User: This site poses a mixed problem. Basic side chains sit beside acidic ones on the strands, and the neighboring loops add greasy residues, so a binder has to pair charges and bury oily surface at once. The target is pullulanase, perhaps just one domain of it, and the binder is a 63-residue minibinder.
Target sequence: MLTIKEYSVELVKDPFGILTGKRFEFVCDLDVPEDDELYSEHGVYLRVIYLDDEDASRIVKYDFYERTTDQYLDFDMEPEEEEELTAFCREHLQEEA
Starting binder sequence: HRRRRKGEEGESAEERRRRRERELESLKIELLILARRMEKNGASEEDFEELRRLIAAIIKLQQ
What does the starting design do there?

Model: First, a caution: every structure and every verdict on binding here comes out of a model, and none has been measured. In the modelled complex, the binder's helix 1 does the work. Binder E25 pairs with target R23 and R58, binder E30 with target R47 and K61, and S26 hydrogen-bonds to K61. I29 lies against target R23, I49 and V60. Further along, K28, L32 and I33 cover the greasy loop residues V12, I18 and L19, while R36 sits close to target K13, which has the same charge.

User: Step 1. If we make R2→Q + E25→W + E30→Q + L32→V, do we lose predicted affinity?

Model: Yes, predicted affinity falls sharply, and the starting design remains the current lead. E25 and E30 are the acids facing the target's basic residues, and both lose their charge. L32, against V12, D14 and I18, gets smaller, while R2 only grazes D76 and E78. The model finds no placement it trusts for the variant. The lost charge pairing is a likely reason, though four mutations came together.

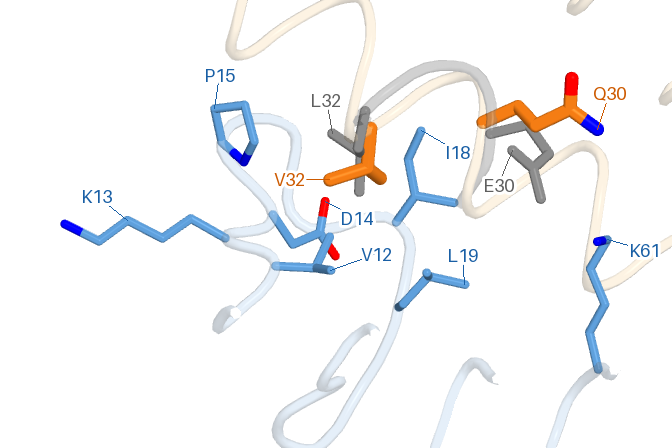
Step 1, L32→V and E30→Q near target V12, I18 and K61, with old side chains gray, new ones orange and the target's blue. These views use one predicted model apiece and draw its polar contacts as dashes; the description keeps to bonds found in a majority of the models.

User: Step 2. What would you expect if E25→P + E30→I + I33→A + R36→E were applied to the current lead and tested against the target?

Model: Expect much weaker binding, probably; the lead stands. Binder E25 and E30 again give up their salt bridges, I33 loses bulk beside target V12, and R36 swaps its positive charge for a negative one near K13. The new contacts can't be read, since the predicted pose is unreliable. One plausible culprit is the proline, which tends to disrupt the middle of a helix, but the set doesn't isolate it.

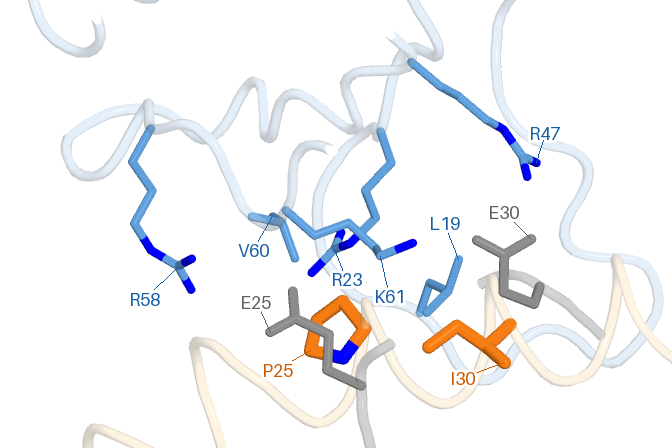
Step 2, E25→P and E30→I near target R23, R47, R58 and K61.

User: Step 3 is gentler on charge. Is the binder a worse one after R2→E + K28→M + E30→D + A56→I than the current lead is?

Model: Yes, it is predicted to bind far worse, so the lead is unchanged. K28 lies on target I18 and L19, and methionine is still long and greasy. Aspartate keeps the charge E30 uses with R47 and K61, on a shorter side chain. R2 has only a faint touch on the target, and A56, in helix 2, has no steady one. With no dependable pose for the variant, the old contacts don't explain so large a drop.

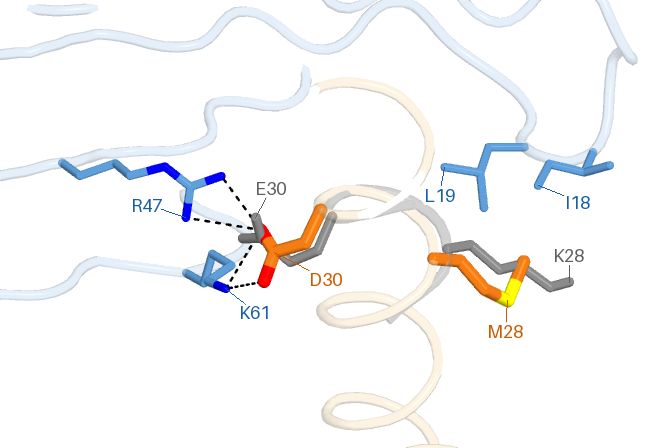
Step 3, E30→D and K28→M near target I18, L19, R47 and K61.

User: Step 4. If we make R5→Y + I29→A + E30→M + I33→M, do we lose predicted affinity?

Model: Yes, a large predicted loss, and nothing is carried forward. I29 fills space against target R23, I49 and V60, and alanine leaves much of that empty. E30→M removes the acid facing R47 and K61. I33→M stays greasy beside V12, and R5 merely brushes D76. The lost bulk and charge probably both matter, but the model offers no firm pose to separate them.

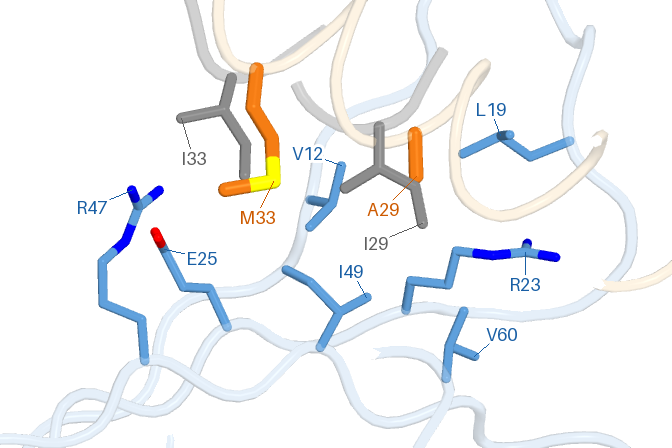
Step 4, I33→M and I29→A near target V12, R23, I49 and V60.

User: Step 5 has only two changes. What would you expect from R5→A + R36→I?

Model: Expect far weaker binding, likely; the lead holds. R5 has little contact to lose. R36 rests on target K13 despite the matching charge, so a greasy isoleucine might have looked like relief. The prediction disagrees, and without a reliable pose the contacts don't say why.

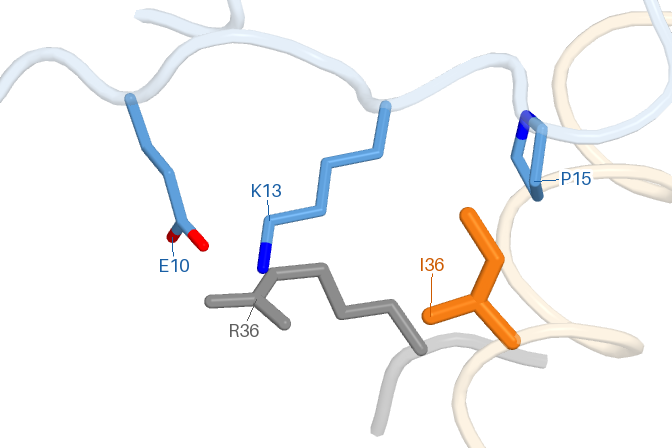
Step 5, R36→I near target E10, K13 and P15.

User: Step 6. Is the binder a worse one after R2→L + R5→V + E30→L + L32→Y than the current lead is?

Model: Yes, much worse by prediction, and the lead stays put. R2 and R5 touch the target only lightly. E30→L puts an oily side chain where an acid had met R47 and K61, and L32→Y places a bulkier, more polar ring by V12, D14 and I18. Leucine can't answer those two positive charges, which may be part of the trouble. The variant's own placement is too uncertain to check.

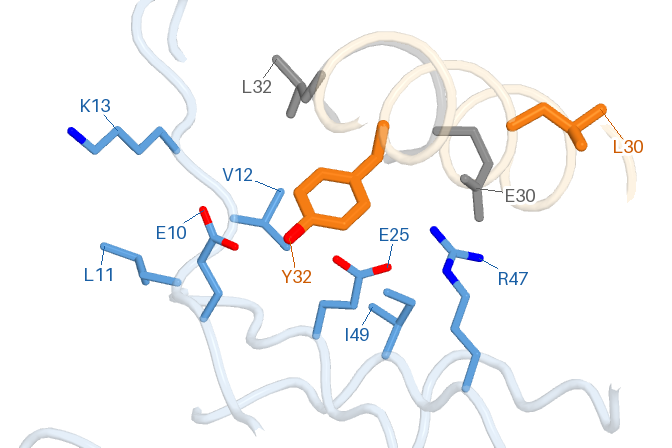
Step 6, L32→Y and E30→L near target V12 and R47, with the variant laid onto the earlier design's pose.

User: Step 7. If we make R2→P + L31→F + K40→R + E46→A, do we lose predicted affinity?

Model: No, we are predicted to gain it, plainly, and all four mutations carry forward into a new current lead. The clearest change is at position 40, late in helix 1: lysine only grazed target E10, whereas arginine forms a salt bridge with it. F31 now lightly touches I18, where leucine had no steady contact. P2 gives up R2's faint touches, and position 46, in helix 2, contacts nothing before or after. The new salt bridge probably helps, but the gain belongs to the set.

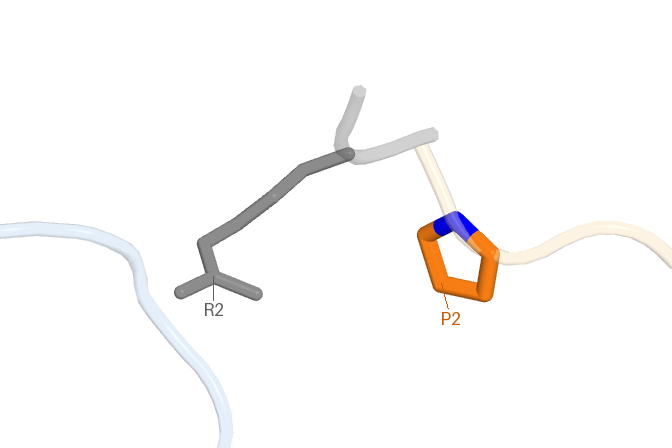
Step 7, R2→P, with the old binder laid onto the new pose and no target residue close enough to draw.

User: Step 8. What would you expect if R22→M + R40→E were applied to the current lead?

Model: Expect much weaker binding, in all likelihood; step 7's design stays in front. R22 has no steady contact to lose. R40 is the partner of target E10, and glutamate would set two negative charges facing each other. That repulsion is a reasonable explanation, although the model gives no confident view of the altered interface.

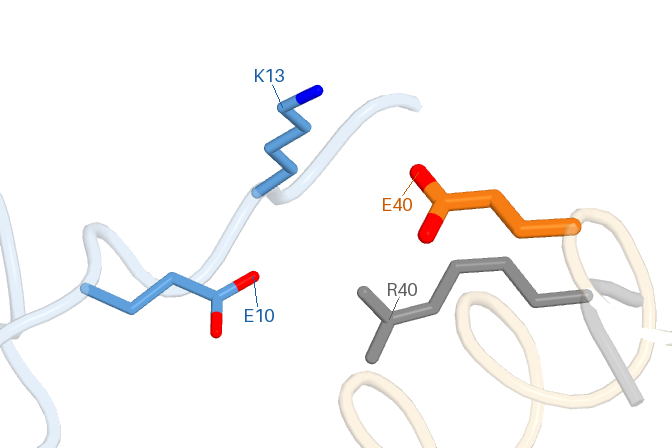
Step 8, R40→E near target E10 and K13.

User: Step 9. Is the binder a worse one after S26→W + K28→W + L32→E + R40→W than the current lead is?

Model: Yes, it is predicted to bind far worse, and the lead is kept. S26 had a hydrogen bond to target K61, K28 one to the backbone of I18, and R40 its salt bridge with E10; tryptophan replaces all three. L32→E puts a charge among V12, I18 and the already negative D14, a poor match that may contribute. No trustworthy pose emerges, so the blame can't be divided.

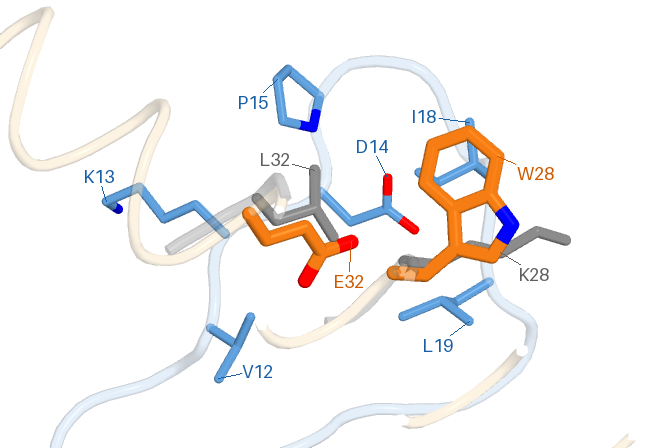
Step 9, L32→E and K28→W near target V12, D14, I18 and L19, with the variant laid onto the earlier design's pose.

User: Step 10. If we make S26→T + F31→Y + I33→K + R36→M, do we lose predicted affinity?

Model: Yes, and by a wide margin; the lead doesn't change. Here the new contacts are visible. Y31 gains a hydrogen bond to target D14 and also covers F16, I18 and L19, and M36 still rests on K13. But T26 loses the contact with K61, and K33 loses I33's contacts with V12 and target E25. The whole pose shifts: binder E25 drops its salt bridge with R58, and K28 leaves I18 and nears the like-charged R23. Y31's gains probably don't repay those losses.

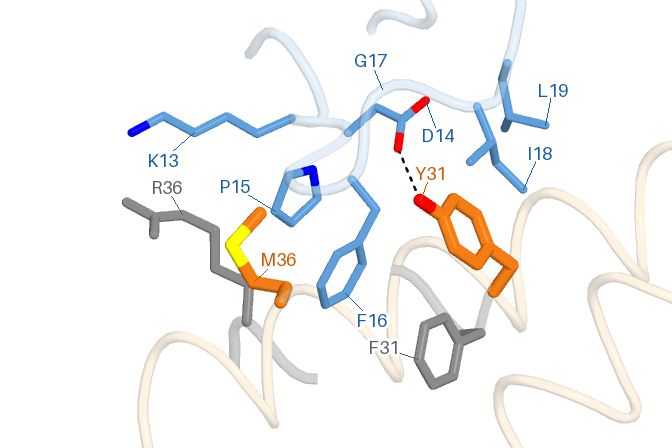
Step 10, F31→Y and R36→M near target K13, D14, F16, I18 and L19.

User: Step 11. What would you expect from E25→K + F31→R + L32→F + I33→V?

Model: Expect far weaker binding, most likely, with the lead retained. F31 touches I18 only slightly, L32→F enlarges a side chain against V12, D14 and I18, and I33→V trims one beside V12. The starkest change is E25→K, which turns an acid facing target R23 and R58 into a base. Like charges there would be expected to repel, but the interface isn't confidently modelled.

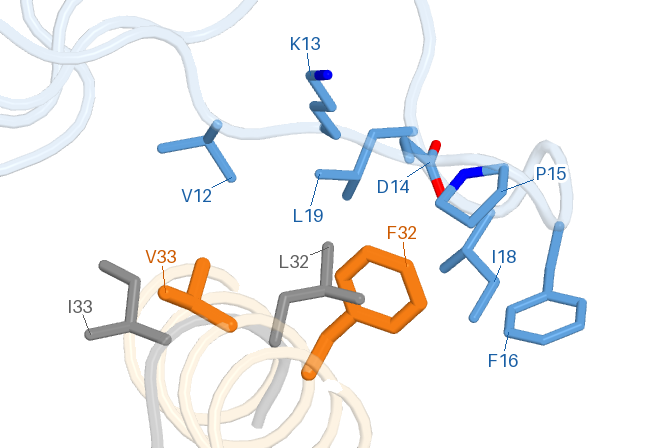
Step 11, L32→F and I33→V near target V12, D14, F16 and I18.

User: Step 12 narrows things to two contact positions. Is the binder a worse one after E25→Q + L32→Y than the current lead is?

Model: Yes, much worse as predicted, so neither is kept. Glutamine is close to glutamate in size but has no charge to pair with target R23 and R58. Tyrosine brings a larger, more polar side chain to L32's place by V12, D14 and I18. Losing the charge is a likely factor, yet the two changes can't be told apart, and the pose is unsettled.

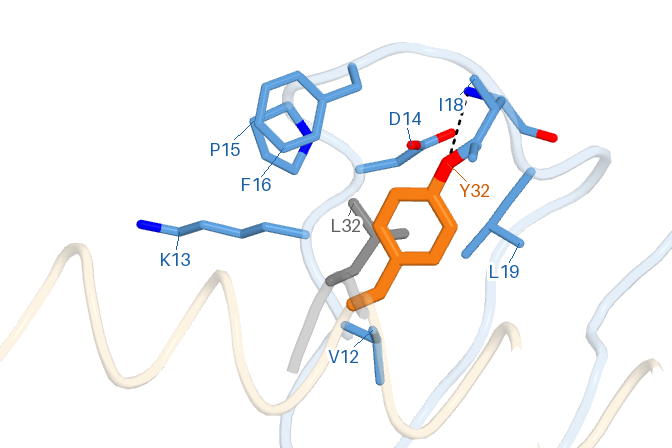
Step 12, L32→Y near target V12, D14, F16 and I18.

User: Step 13. If we make R3→I + L34→K, do we lose predicted affinity?

Model: No, predicted affinity rises plainly, and both mutations join the current lead. Neither position, both in helix 1, has a steady target contact before or after. What changes is nearby: binder R37 now forms a salt bridge with target E25, though it also comes close to the like-charged R47. That new pairing may account for some of the gain; the contacts don't show how the two mutations bring it about.

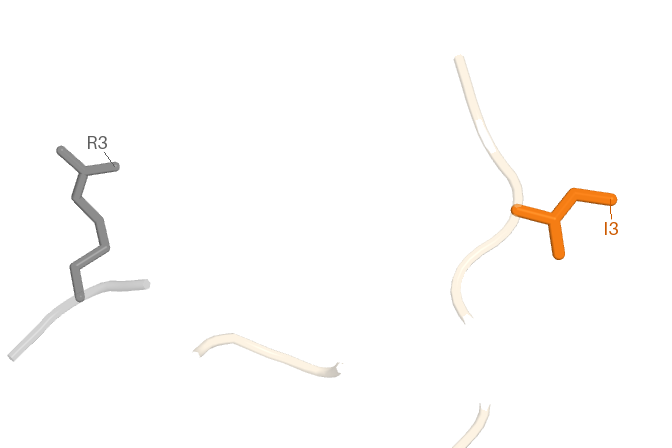
Step 13, R3→I, with the old binder laid onto the new pose and no target residue close enough to draw.

User: Step 14. What would you expect if I3→R + A13→P + K28→M + E30→D were applied to the current lead?

Model: Expect far weaker binding, probably, and the lead remains step 13's. That is surprising from the contacts alone. R3 gains salt bridges with target D36 and E81, lies against L38 and F75, and adds a backbone hydrogen bond to E37; H1 and R4 also gain backbone bonds nearby. D30 keeps both of E30's partners, R47 and K61. On the other side, M28 still covers I18 and L19 but loses K28's bond to the I18 backbone, and binder E25 no longer lies against R23. P13 touches nothing, though a proline within a helix may strain the fold. The contacts don't settle it.

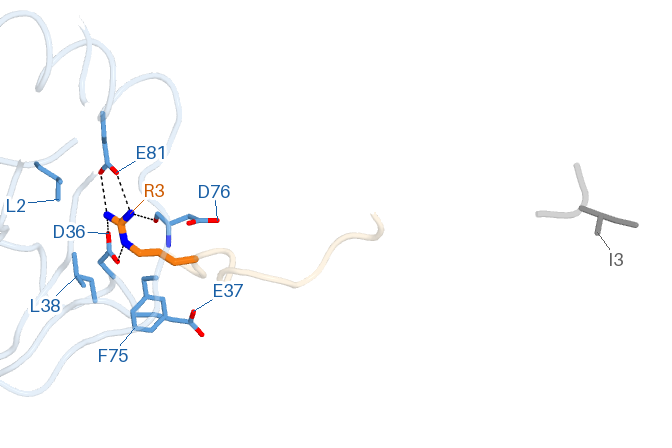
Step 14, I3→R near target D36, E37, F75 and E81, with the old binder laid onto the new pose.

User: Step 15. Is the binder a worse one after E25→R + L32→G + R36→Q + R37→K than the current lead is?

Model: Yes, far worse by prediction; the lead is untouched. E25→R sets a positive charge against target R23 and R58. L32→G removes the side chain that covers V12, D14, I18 and L19. R36→Q drops the charge near K13, while R37→K preserves the charge that pairs with target E25. The reversal at 25 probably hurts, but no reliable pose separates it from the rest.

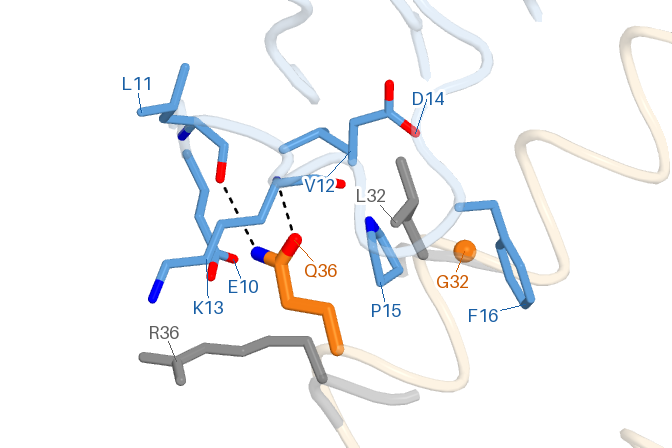
Step 15, L32→G and R36→Q near target E10, V12, K13 and D14.

User: Step 16 only enlarges greasy positions. If we make I29→F + I33→Y, do we lose predicted affinity?

Model: Yes, a large predicted drop, and the lead is kept. I29 sits on target R23 and I49, and I33 on V12. Both replacements are bulkier and aromatic, and no charge is altered, so size is a reasonable suspect: the rings may not fit where isoleucine does. The model can't place the variant confidently enough to confirm that.

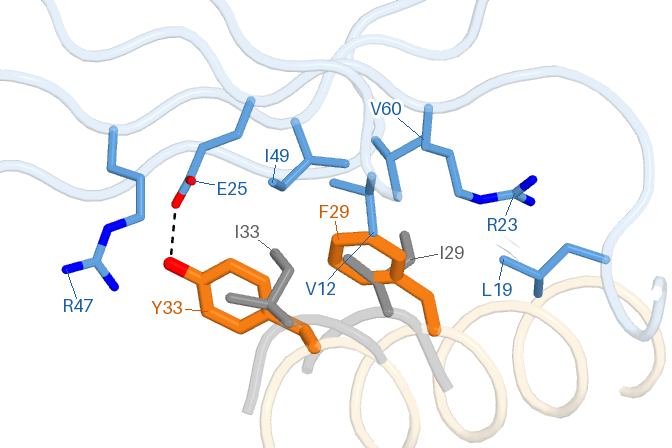
Step 16, I29→F and I33→Y near target V12, R23, I49 and V60.

User: Step 17. What would you expect from E25→R + E30→Q + L32→Q + R37→M?

Model: Expect much weaker binding, likely, with no change of lead. Three charged positions are altered: 25 flips against target R23 and R58, 30 goes neutral beside R47 and K61, and 37 loses its pairing with target E25. L32→Q also puts a polar group on the greasy V12, I18 and L19. The broken charge pairing fits the fall, but the pose is unreliable and the effects are entangled.

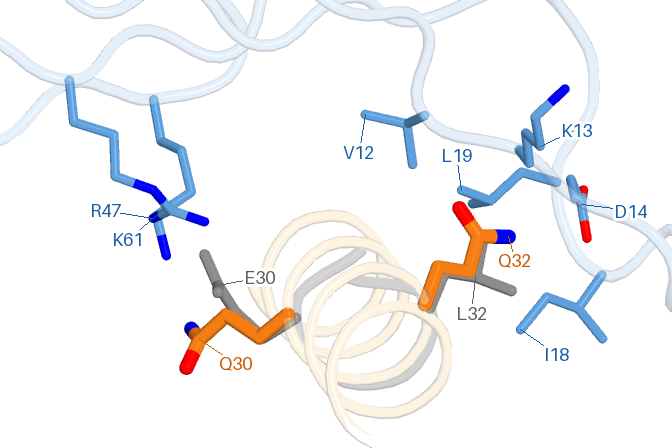
Step 17, L32→Q and E30→Q near target V12, I18, R47 and K61, with the variant laid onto the earlier design's pose.

User: Step 18. Is the binder a worse one after R5→E + E11→R + E30→D + R37→D than the current lead is?

Model: No, it is predicted to bind plainly better, and all four mutations are carried into a new lead. D30 keeps the salt bridge with target K61 but lets go of R47. D37 gives up R37's pairing with target E25, along with its crowding of R47. Positions 5 and 11 make no steady contact either way. Meanwhile S26 now also lies against K61, and R36 moves from like-charged K13 to a salt bridge with E10. That better-matched partner may be what helps, though no single mutation can claim it.

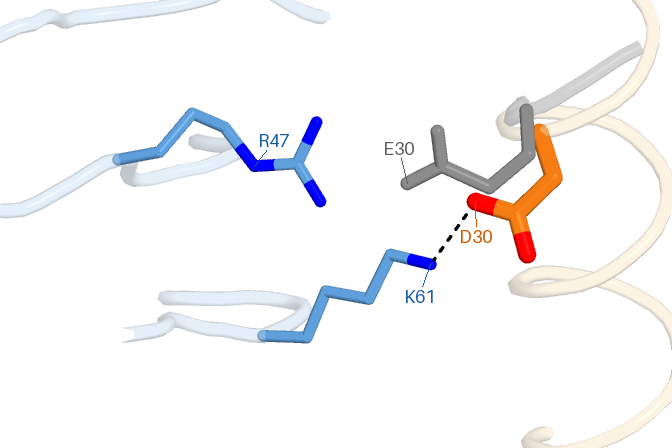
Step 18, E30→D near target R47 and K61.

User: Step 19. If we make K28→L + D30→Q + F31→L + R40→K, do we lose predicted affinity?

Model: Yes, predicted affinity drops a long way, and step 18's design stays the lead. K28 had bonded to the I18 backbone while covering I18 and L19; leucine can only do the covering. D30→Q removes the charge that pairs with K61, F31→L takes an aromatic ring off target F16, and R40→K keeps the positive charge opposite E10. The lost polar and charged contacts probably count, but the pose is too doubtful to rank them.

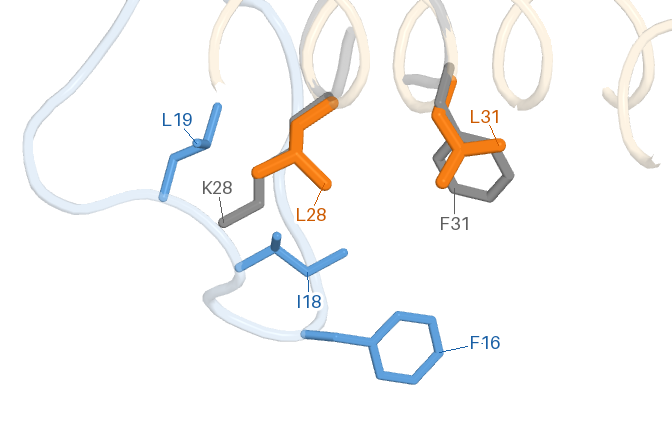
Step 19, K28→L and F31→L near target F16, I18 and L19.

User: So which design is best overall?

Model: The one from step 18, which is predicted to bind far better than the starting design. It combines the mutations of steps 7, 13 and 18.
Best design sequence: HPIREKGEEGRSAEERRRRRERELESLKIDFLIKARDMERNGASEADFEELRRLIAAIIKLQQ

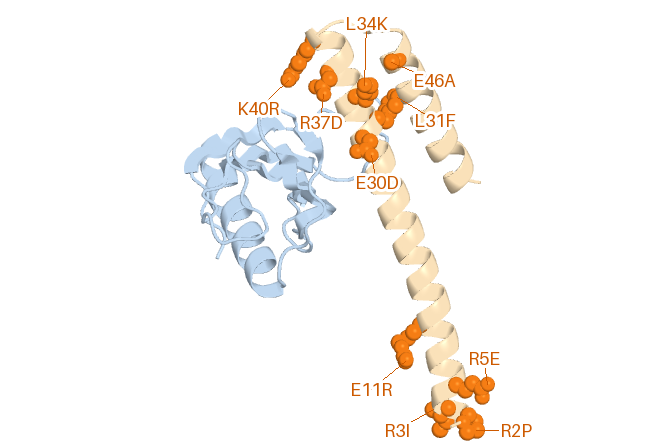
The whole complex, target pale blue and binder pale orange, with side chains that differ from the start as orange spheres.

User: What does this target want from a binder, then?

Model: The predictions favor one helix face with three jobs.

First, acids toward the basic strands. Glutamate at 25 meets target R23 and R58, and all five replacements tried there came in sets that fell. Position 30 also seems to want an acid, for K61: every neutral replacement sat in a losing set, while aspartate appeared in both losing and winning ones. S26 adds a hydrogen bond to K61.

Second, well-sized greasy side chains. Isoleucine at 29 covers I49 and V60, and leucine at 32 covers V12 and I18; smaller, larger or polar stand-ins at 32 all came in losing sets. Phenylalanine at 31 suits F16. K28 is a hybrid, covering I18 and L19 while bonding to the I18 backbone.

Third, arginines at 36 and 40 for target E10, with R36 also reaching target E25.

What to avoid is a base facing R23 and R58, an acid facing E10, or a charge pressed into the greasy loops. Extra contacts alone are no guarantee, as step 14 shows. And since no mutation was tried alone, these are leanings from modelled sets, not proven rules; whether any of these designs really binds is unknown.